The target is a protein from Pseudomonadota that contains an Activator of Hsp90 ATPase homologue 1/2-like C-terminal domain, and the sequence used may cover only one domain. Its binding site combines a helical surface, bearing both nonpolar and acidic side chains, with the neighbouring loops.

Target sequence: MSLPNYTRALTVAASPEEVFSALTEGFEHWWTKPSGPISEVGDLAKFTFPPGRSYWTFEAVAMEPSRRVELVCVDALHLHEGQPAEIELEWLKTRLVWQIEAVGRGSGIRFEHRGLRPDLLCYEVCEAGWDMFFVSSLKAFLNTGTGHPHRAPDAEPA

The starting design is a 79-residue minibinder: GFWRDLIEALLRRIAALSPEDLAEFREYLASNYGLTIQDLRDAAASESDAVQKAAYETFFPKLNYFVMRQKAKRLRRQQ

Folding the sequences together gives this model.
């Protein structure tokens, strides 16, 4: 018996086209800045959370304009002081799936992290991270123009 | 508001800790940072977005670290 994947749904004021932009080229506005662009299927981007040394590299495997984005984790290193090595690779081969539909003048977004299930060692921390970034930060970005992405310490104001 | 809602979610995570983990979390905060869970509650009660944001950003990574540490400890004890 497999446990259910992490899944959340949002309703936002932004159009499906604006949602799609946020989920392909707009990650830095609500999540974290990737190493390079994700503009088409096959693009690779590494996501980091400095000053930590953890990273996740994703490959875009589906991009249906204004309807769907799928990324597969092709490299992973999840580091936490004192944690077992097993957590390091738990995101490897998992898949991020966003589905977008028009709802009135705005959009509905369904997010599923396929493979992120409660029996993973990292689940609770990752669930909390997605609740912050997807449920709260992305919604704020799409509704107000201002999200709350991870900020690198080197970008601190003087 | 946005930051208050996030703090309340954070407080729910803290409330879900086992009694043993909660006691250890209180000691972890006090010993390493001079912080209490009441500091987080006080921030949620303020009417300042800046105070709420700062409190959330202070406590969120600390709870995440603590949860991962405790899970790792439980795994080691089971082996």

Nothing here has been tested in an assay, and all structures and effects on binding are a model's predictions. Helix 1 of the binder lies against target Ala128, Met132, Ser136 and His148, while helix 4 runs from target Met132 past Val125 to the loops carrying Pro84 and Leu121. Each step alters the best design so far and is compared with it.

Step 1 swaps binder Met68 to Ile in helix 4, where the methionine rests against target His80, Ile87, Cys122 and Val125. The variant ranks higher and is carried forward. Ile68 touches target His80, Gln83, Ile87 and Val125, and its shorter, branched side chain may fill this recess with less flexibility to lose.

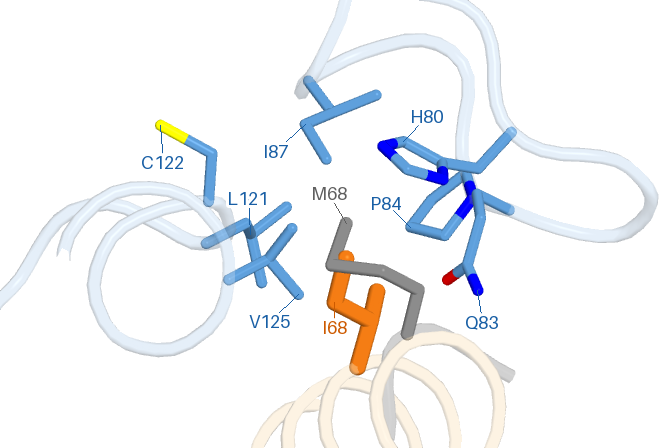
Binder Met68 to Ile, with the old side chain in gray, the new one in orange, and target residues including His80, Ile87 and Val125 in blue. These views use one predicted model apiece and draw its polar contacts as dashes; the text counts only contacts that most of the models share.

Step 2 changes binder Phe2 to Asp, replacing a helix 1 ring that lies on target Ser136 and His148. Predicted affinity is far lower, and no reliable bound arrangement emerges. A small, charged side chain probably cannot cover the surface that the ring does.

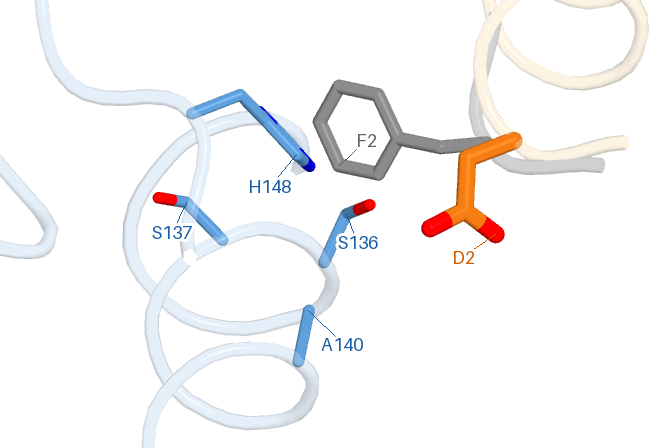
Binder Phe2 to Asp, beside target Ser136, Ser137 and His148.

In step 3, the swap is binder Arg69 to Gln, at a helix 4 position that only grazes target Gln83. It is predicted to be harmless but is not kept. Gln69 forms a hydrogen bond to the backbone of target Gly82, which may be worth little where water offers similar bonds.

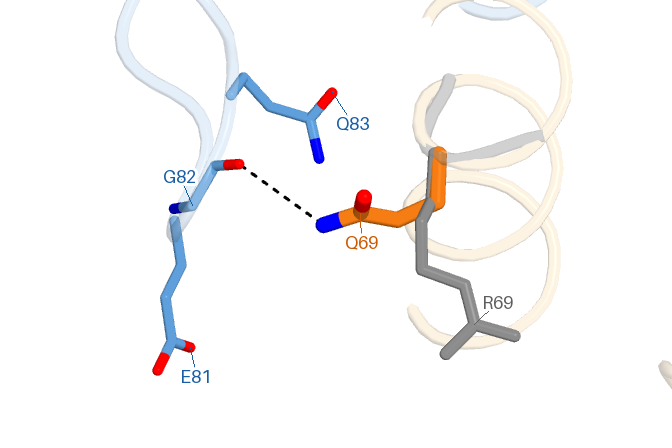
Binder Arg69 to Gln, near target Glu81, Gly82 and Gln83.

Step 4 combines binder Arg13 to Gly with Lys71 to Tyr. Arg13, in helix 1, touches target Ala128. Lys71, in helix 4, lies along target Leu121 and Glu124, forms a salt bridge with the latter, and hydrogen bonds to the backbone of target Pro118 and Leu120. The pair ranks far worse, and the binder cannot be placed with confidence. Glycine may loosen the helix and tyrosine lacks the positive charge, but their effects cannot be separated here.

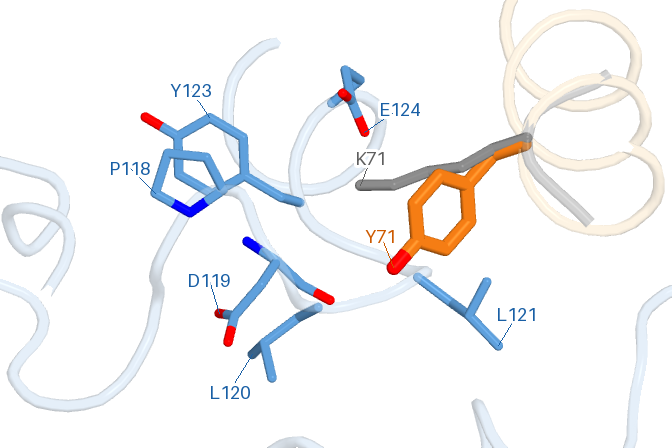
Binder Lys71 to Tyr, overlaid on the earlier design's pose, with target Pro118, Leu120 and Glu124.

Step 5 takes binder Tyr56 to His, where helix 4 presses on target Met132. This variant ranks far higher and becomes the best design so far. His56 makes only glancing contact with that methionine, so the contacts do not explain the gain, although a smaller ring may let the helix settle more easily.

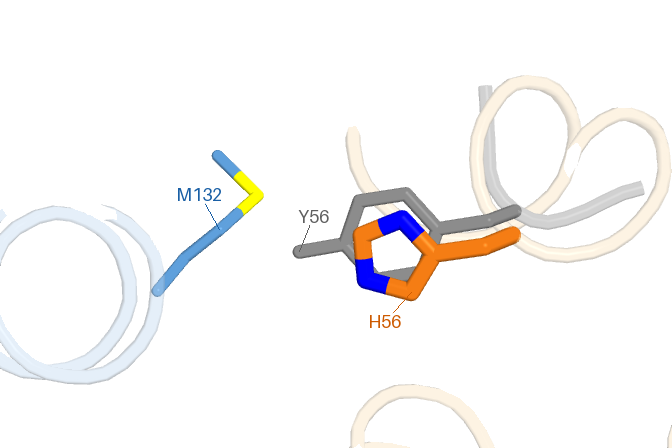
Binder Tyr56 to His, next to target Met132.

Step 6 swaps binder Lys71 to His, replacing the side chain that pairs with target Glu124 and bonds to the adjacent loop backbone. The change is predicted to weaken binding greatly, and the complex is left poorly defined. Histidine is shorter and mostly neutral, so it probably supplies neither the reach nor the charge.

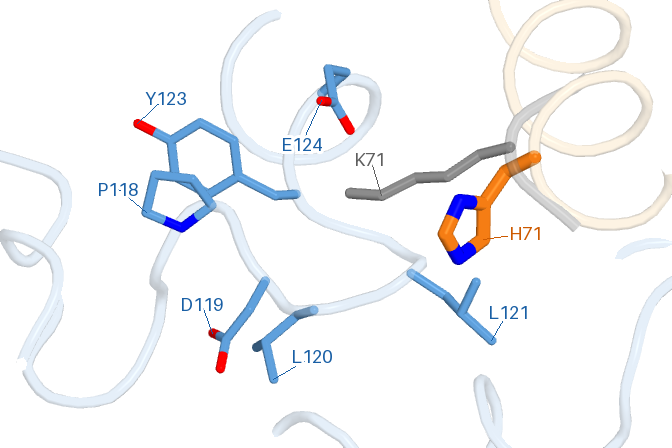
Binder Lys71 to His, overlaid on the earlier design's pose, with target Pro118, Leu120 and Glu124.

In step 7, binder Ile68 to Trp alters the residue seated among target His80, Gln83, Ile87 and Val125. The design ranks far lower, with no dependable placement on the target. The bulky indole is likely too large for the recess.

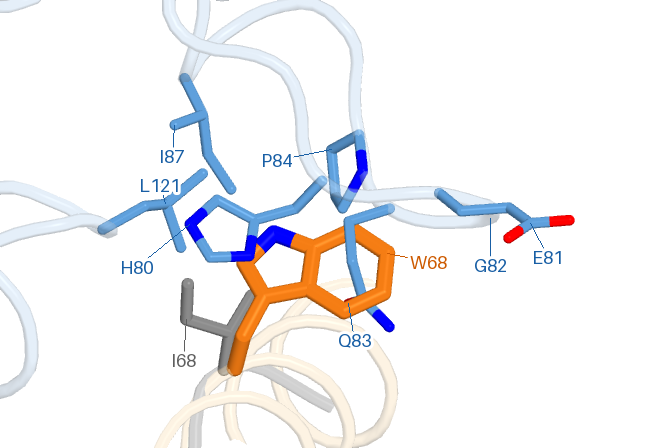
Binder Ile68 to Trp, superimposed on the earlier design's pose, among target His80, Gln83 and Ile87.

Step 8 changes binder Lys71 to Leu, at the contact with target Leu121, Glu124 and the loop backbone. Predicted affinity is far lower, and the binding mode is uncertain. Leucine offers hydrocarbon but no amino group, which suggests that nonpolar contact alone is insufficient here.

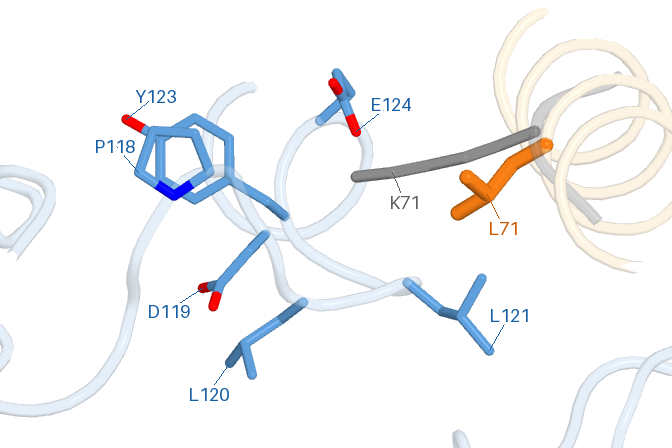
Binder Lys71 to Leu, superimposed on the earlier design's pose, with target Leu121 and Glu124.

Step 9 swaps binder Ala72 to Arg, where helix 4 meets target Pro84. The variant ranks worse. Arg72 still touches the proline, but binder Leu75 loses contact with target Leu121, so the longer side chain may nudge this end of the helix away.

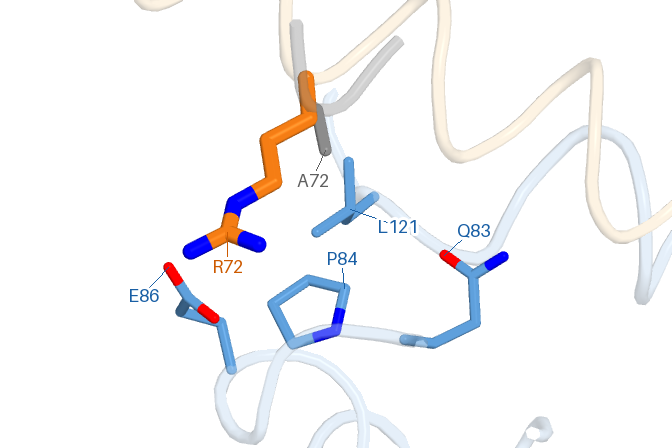
Binder Ala72 to Arg, near target Pro84, Glu86 and Leu121.

In step 10, binder Phe2 to Asn replaces the ring covering target Ser136, Ser137 and His148. The swap is predicted to be very harmful and yields no trustworthy complex. Since neutral asparagine fares poorly as aspartate does, loss of the ring is a likelier cause than charge alone.

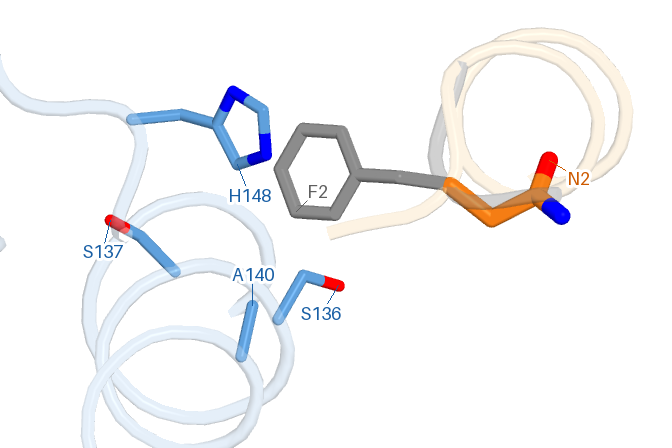
Binder Phe2 to Asn, overlaid on the earlier design's pose, with target Ser136, Ser137 and His148.

Step 11 takes binder Ile68 to Leu, in the recess lined by target His80, Gln83, Ile87 and Val125. The rank is about the same, and isoleucine stays. Leu68 no longer reaches target Ile87, while binder Leu75 picks up target Pro84. Binder Lys71 loses its backbone hydrogen bonds and its close fit against target Glu124 but retains the salt bridge, hinting that charge is its main contribution.

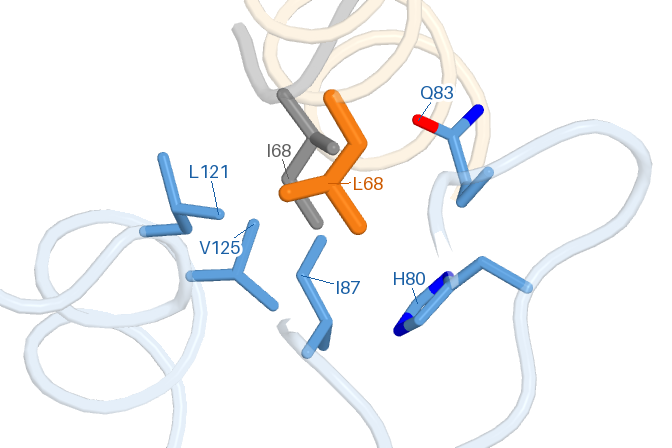
Binder Ile68 to Leu, among target His80, Gln83, Ile87 and Val125.

Step 12 swaps binder Lys53 to Leu, at a helix 4 position whose positive charge sits near target Arg151. Predicted affinity is essentially unchanged, and the swap is not adopted. Leu53 just brushes that arginine, and binder Glu57 gains a salt bridge to it. Charge pairing at this spot appears to count for little.

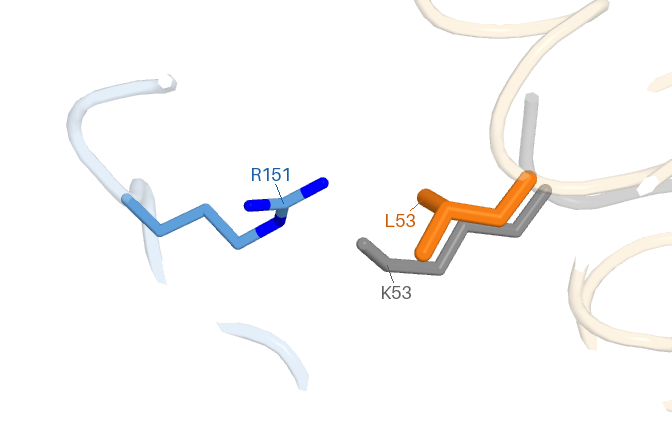
Binder Lys53 to Leu, beside target Arg151.

Step 13 pairs binder Trp3 to Gln in helix 1 with Asn64 to Ile in helix 4. The tryptophan leans on target His148, and the asparagine on target Val125. The combination ranks far lower. Gln3 has no lasting contact with the target, while Ile64 stays on the valine. Binder Arg13 gains salt bridges to target Glu127 and Asp131, but binder Phe60 and Lys71 lose their packing against target Met132 and Glu124, respectively. Either the missing indole or the fit of a beta-branched residue in the helix could be responsible.

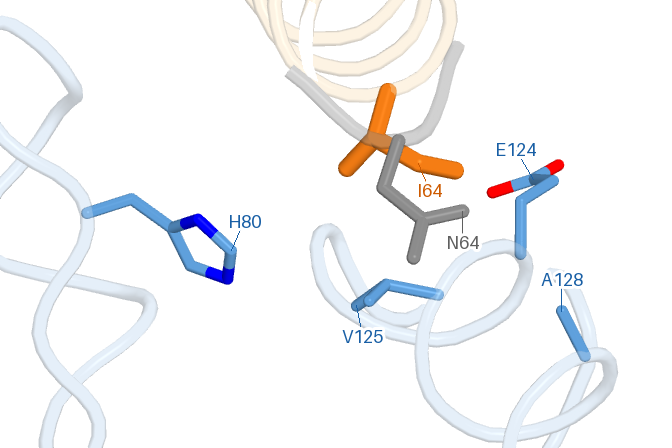
Binder Asn64 to Ile, with target Glu124, Val125 and Ala128.

In step 14, the swap is binder Arg76 to Pro, at a helix 4 position with no persistent target contact. The design ranks far worse and has no well-defined bound position. Proline lacks the backbone hydrogen that a helix needs, so it probably distorts the segment carrying binder Lys71 and Leu75.

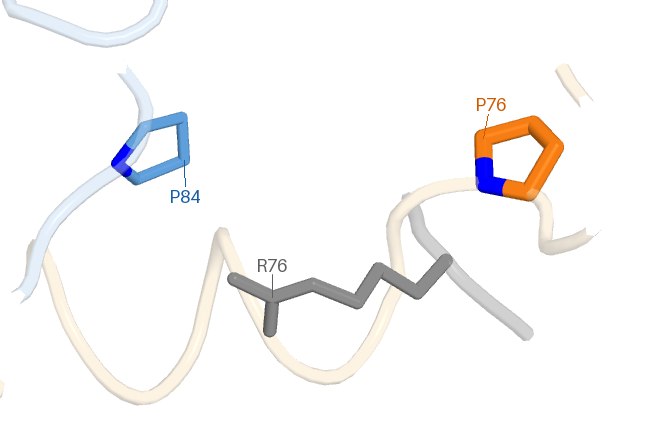
Binder Arg76 to Pro, superimposed on the earlier design's pose, near target Pro84.

Step 15 changes binder Leu6 to Glu, where helix 1 covers target Met132. This is predicted to weaken binding sharply, and no convincing complex results. Burying a negative charge against methionine is likely to be costly.

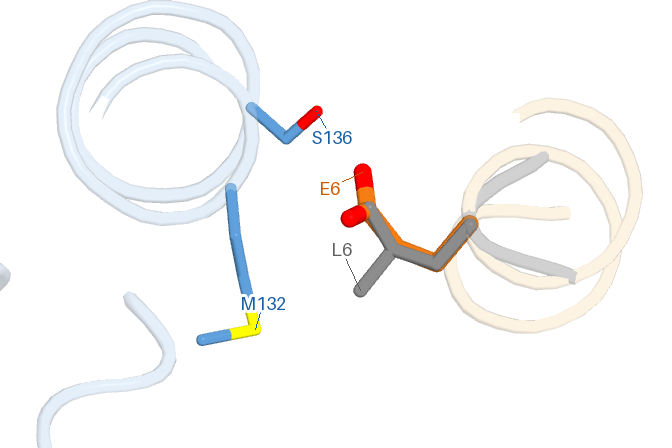
Binder Leu6 to Glu, overlaid on the earlier design's pose, with target Met132 and Ser136.

Step 16 swaps binder Asn64 to Glu at the contact with target Val125. Predicted affinity is far lower, with the binder's placement unresolved. The carboxylate would face a nonpolar patch and may also be repelled by target Glu124.

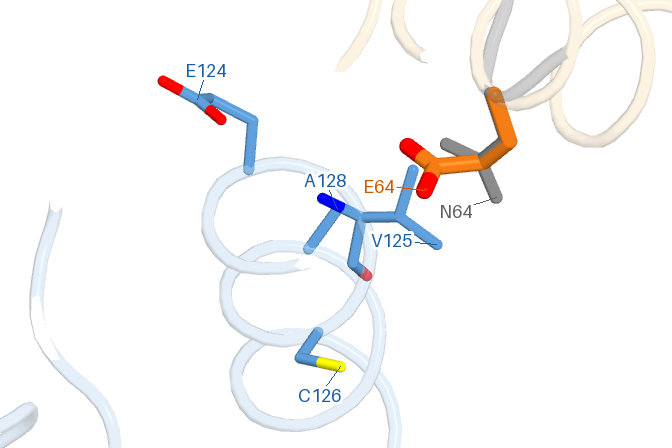
Binder Asn64 to Glu, overlaid on the earlier design's pose, with target Glu124, Val125 and Ala128.

Step 17 combines binder Leu6 to Gln with Leu75 to Arg, replacing leucines that touch target Met132 and Leu121, respectively. The variant ranks better, and both swaps are carried forward. Gln6 keeps the methionine contact and adds a hydrogen bond to target Ser136. Arg75 stays against target Leu121, forms a salt bridge with Glu86 and bonds to the backbone of Asp119. Elsewhere, binder His56 settles onto target Met132, and the backbone of binder Tyr65 bonds to target Gln83. Both new side chains seem to preserve packing while adding polar contacts, but neither can be credited alone.

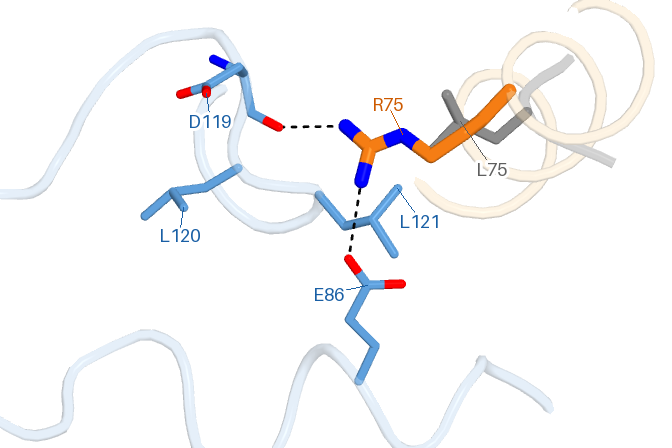
Binder Leu75 to Arg, with target Glu86, Asp119 and Leu121.

Step 18 takes binder Asn64 to Leu, again where the asparagine meets target Val125. The design ranks far higher, and the swap is kept. Leu64 spreads across target Glu124, Val125 and Ala128. Binder Arg13 gains salt bridges to target Glu127 and Asp131, binder Phe60 trades target Met132 for Val125, and binder Ile68 leaves target His80 and Ile87. Leucine probably suits this largely nonpolar patch better than asparagine or glutamate. Whether isoleucine would also serve is unclear, since it appears only alongside another swap.

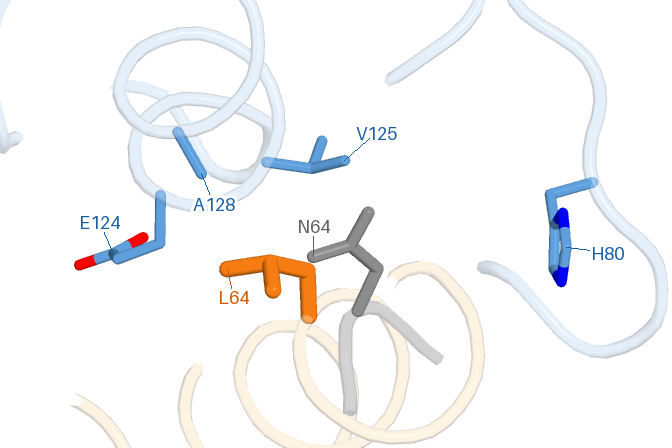
Binder Asn64 to Leu, with target Glu124, Val125 and Ala128.

The best design overall comes from step 18 and carries Gln6, His56, Leu64, Ile68 and Arg75. It ranks far better than the start, and its interface is predicted with confidence.

Final sequence: GFWRDQIEALLRRIAALSPEDLAEFREYLASNYGLTIQDLRDAAASESDAVQKAAHETFFPKLLYFVIRQKAKRRRRQQ

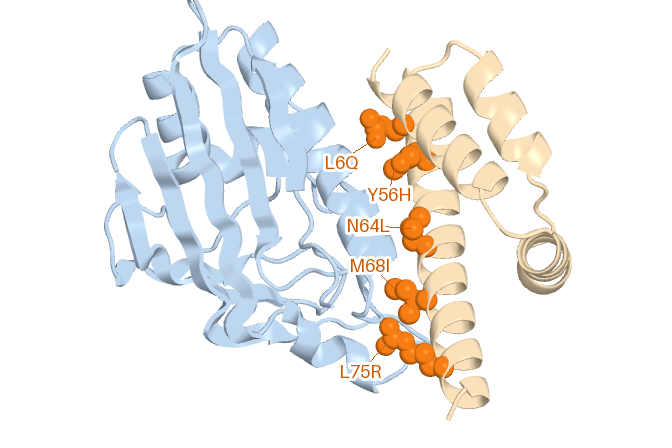
The whole final complex, with the target in pale blue, the binder in pale orange, and side chains that differ from the start as orange spheres.

Against this target, the predictions favor a nonpolar centre flanked by positive charges. On binder helix 4, they prefer medium-sized aliphatic side chains around target Val125: leucine at position 64, and isoleucine or leucine at 68. They also favor lysine at 71 to pair with target Glu124, histidine over tyrosine at 56, and alanine over arginine at 72. On binder helix 1, they favor the Phe2 ring against target Ser136 and His148. Binder Gln6 and Arg75 are favored as a pair, while the case for retaining Trp3 and Arg13 rests only on combined swaps.

The predictions disfavor acidic residues at binder positions 6 and 64, small polar residues at 2, a bulky ring at 68, loss of the lysine at 71, and proline at 76, even though the residue it replaces has no lasting contact with the target.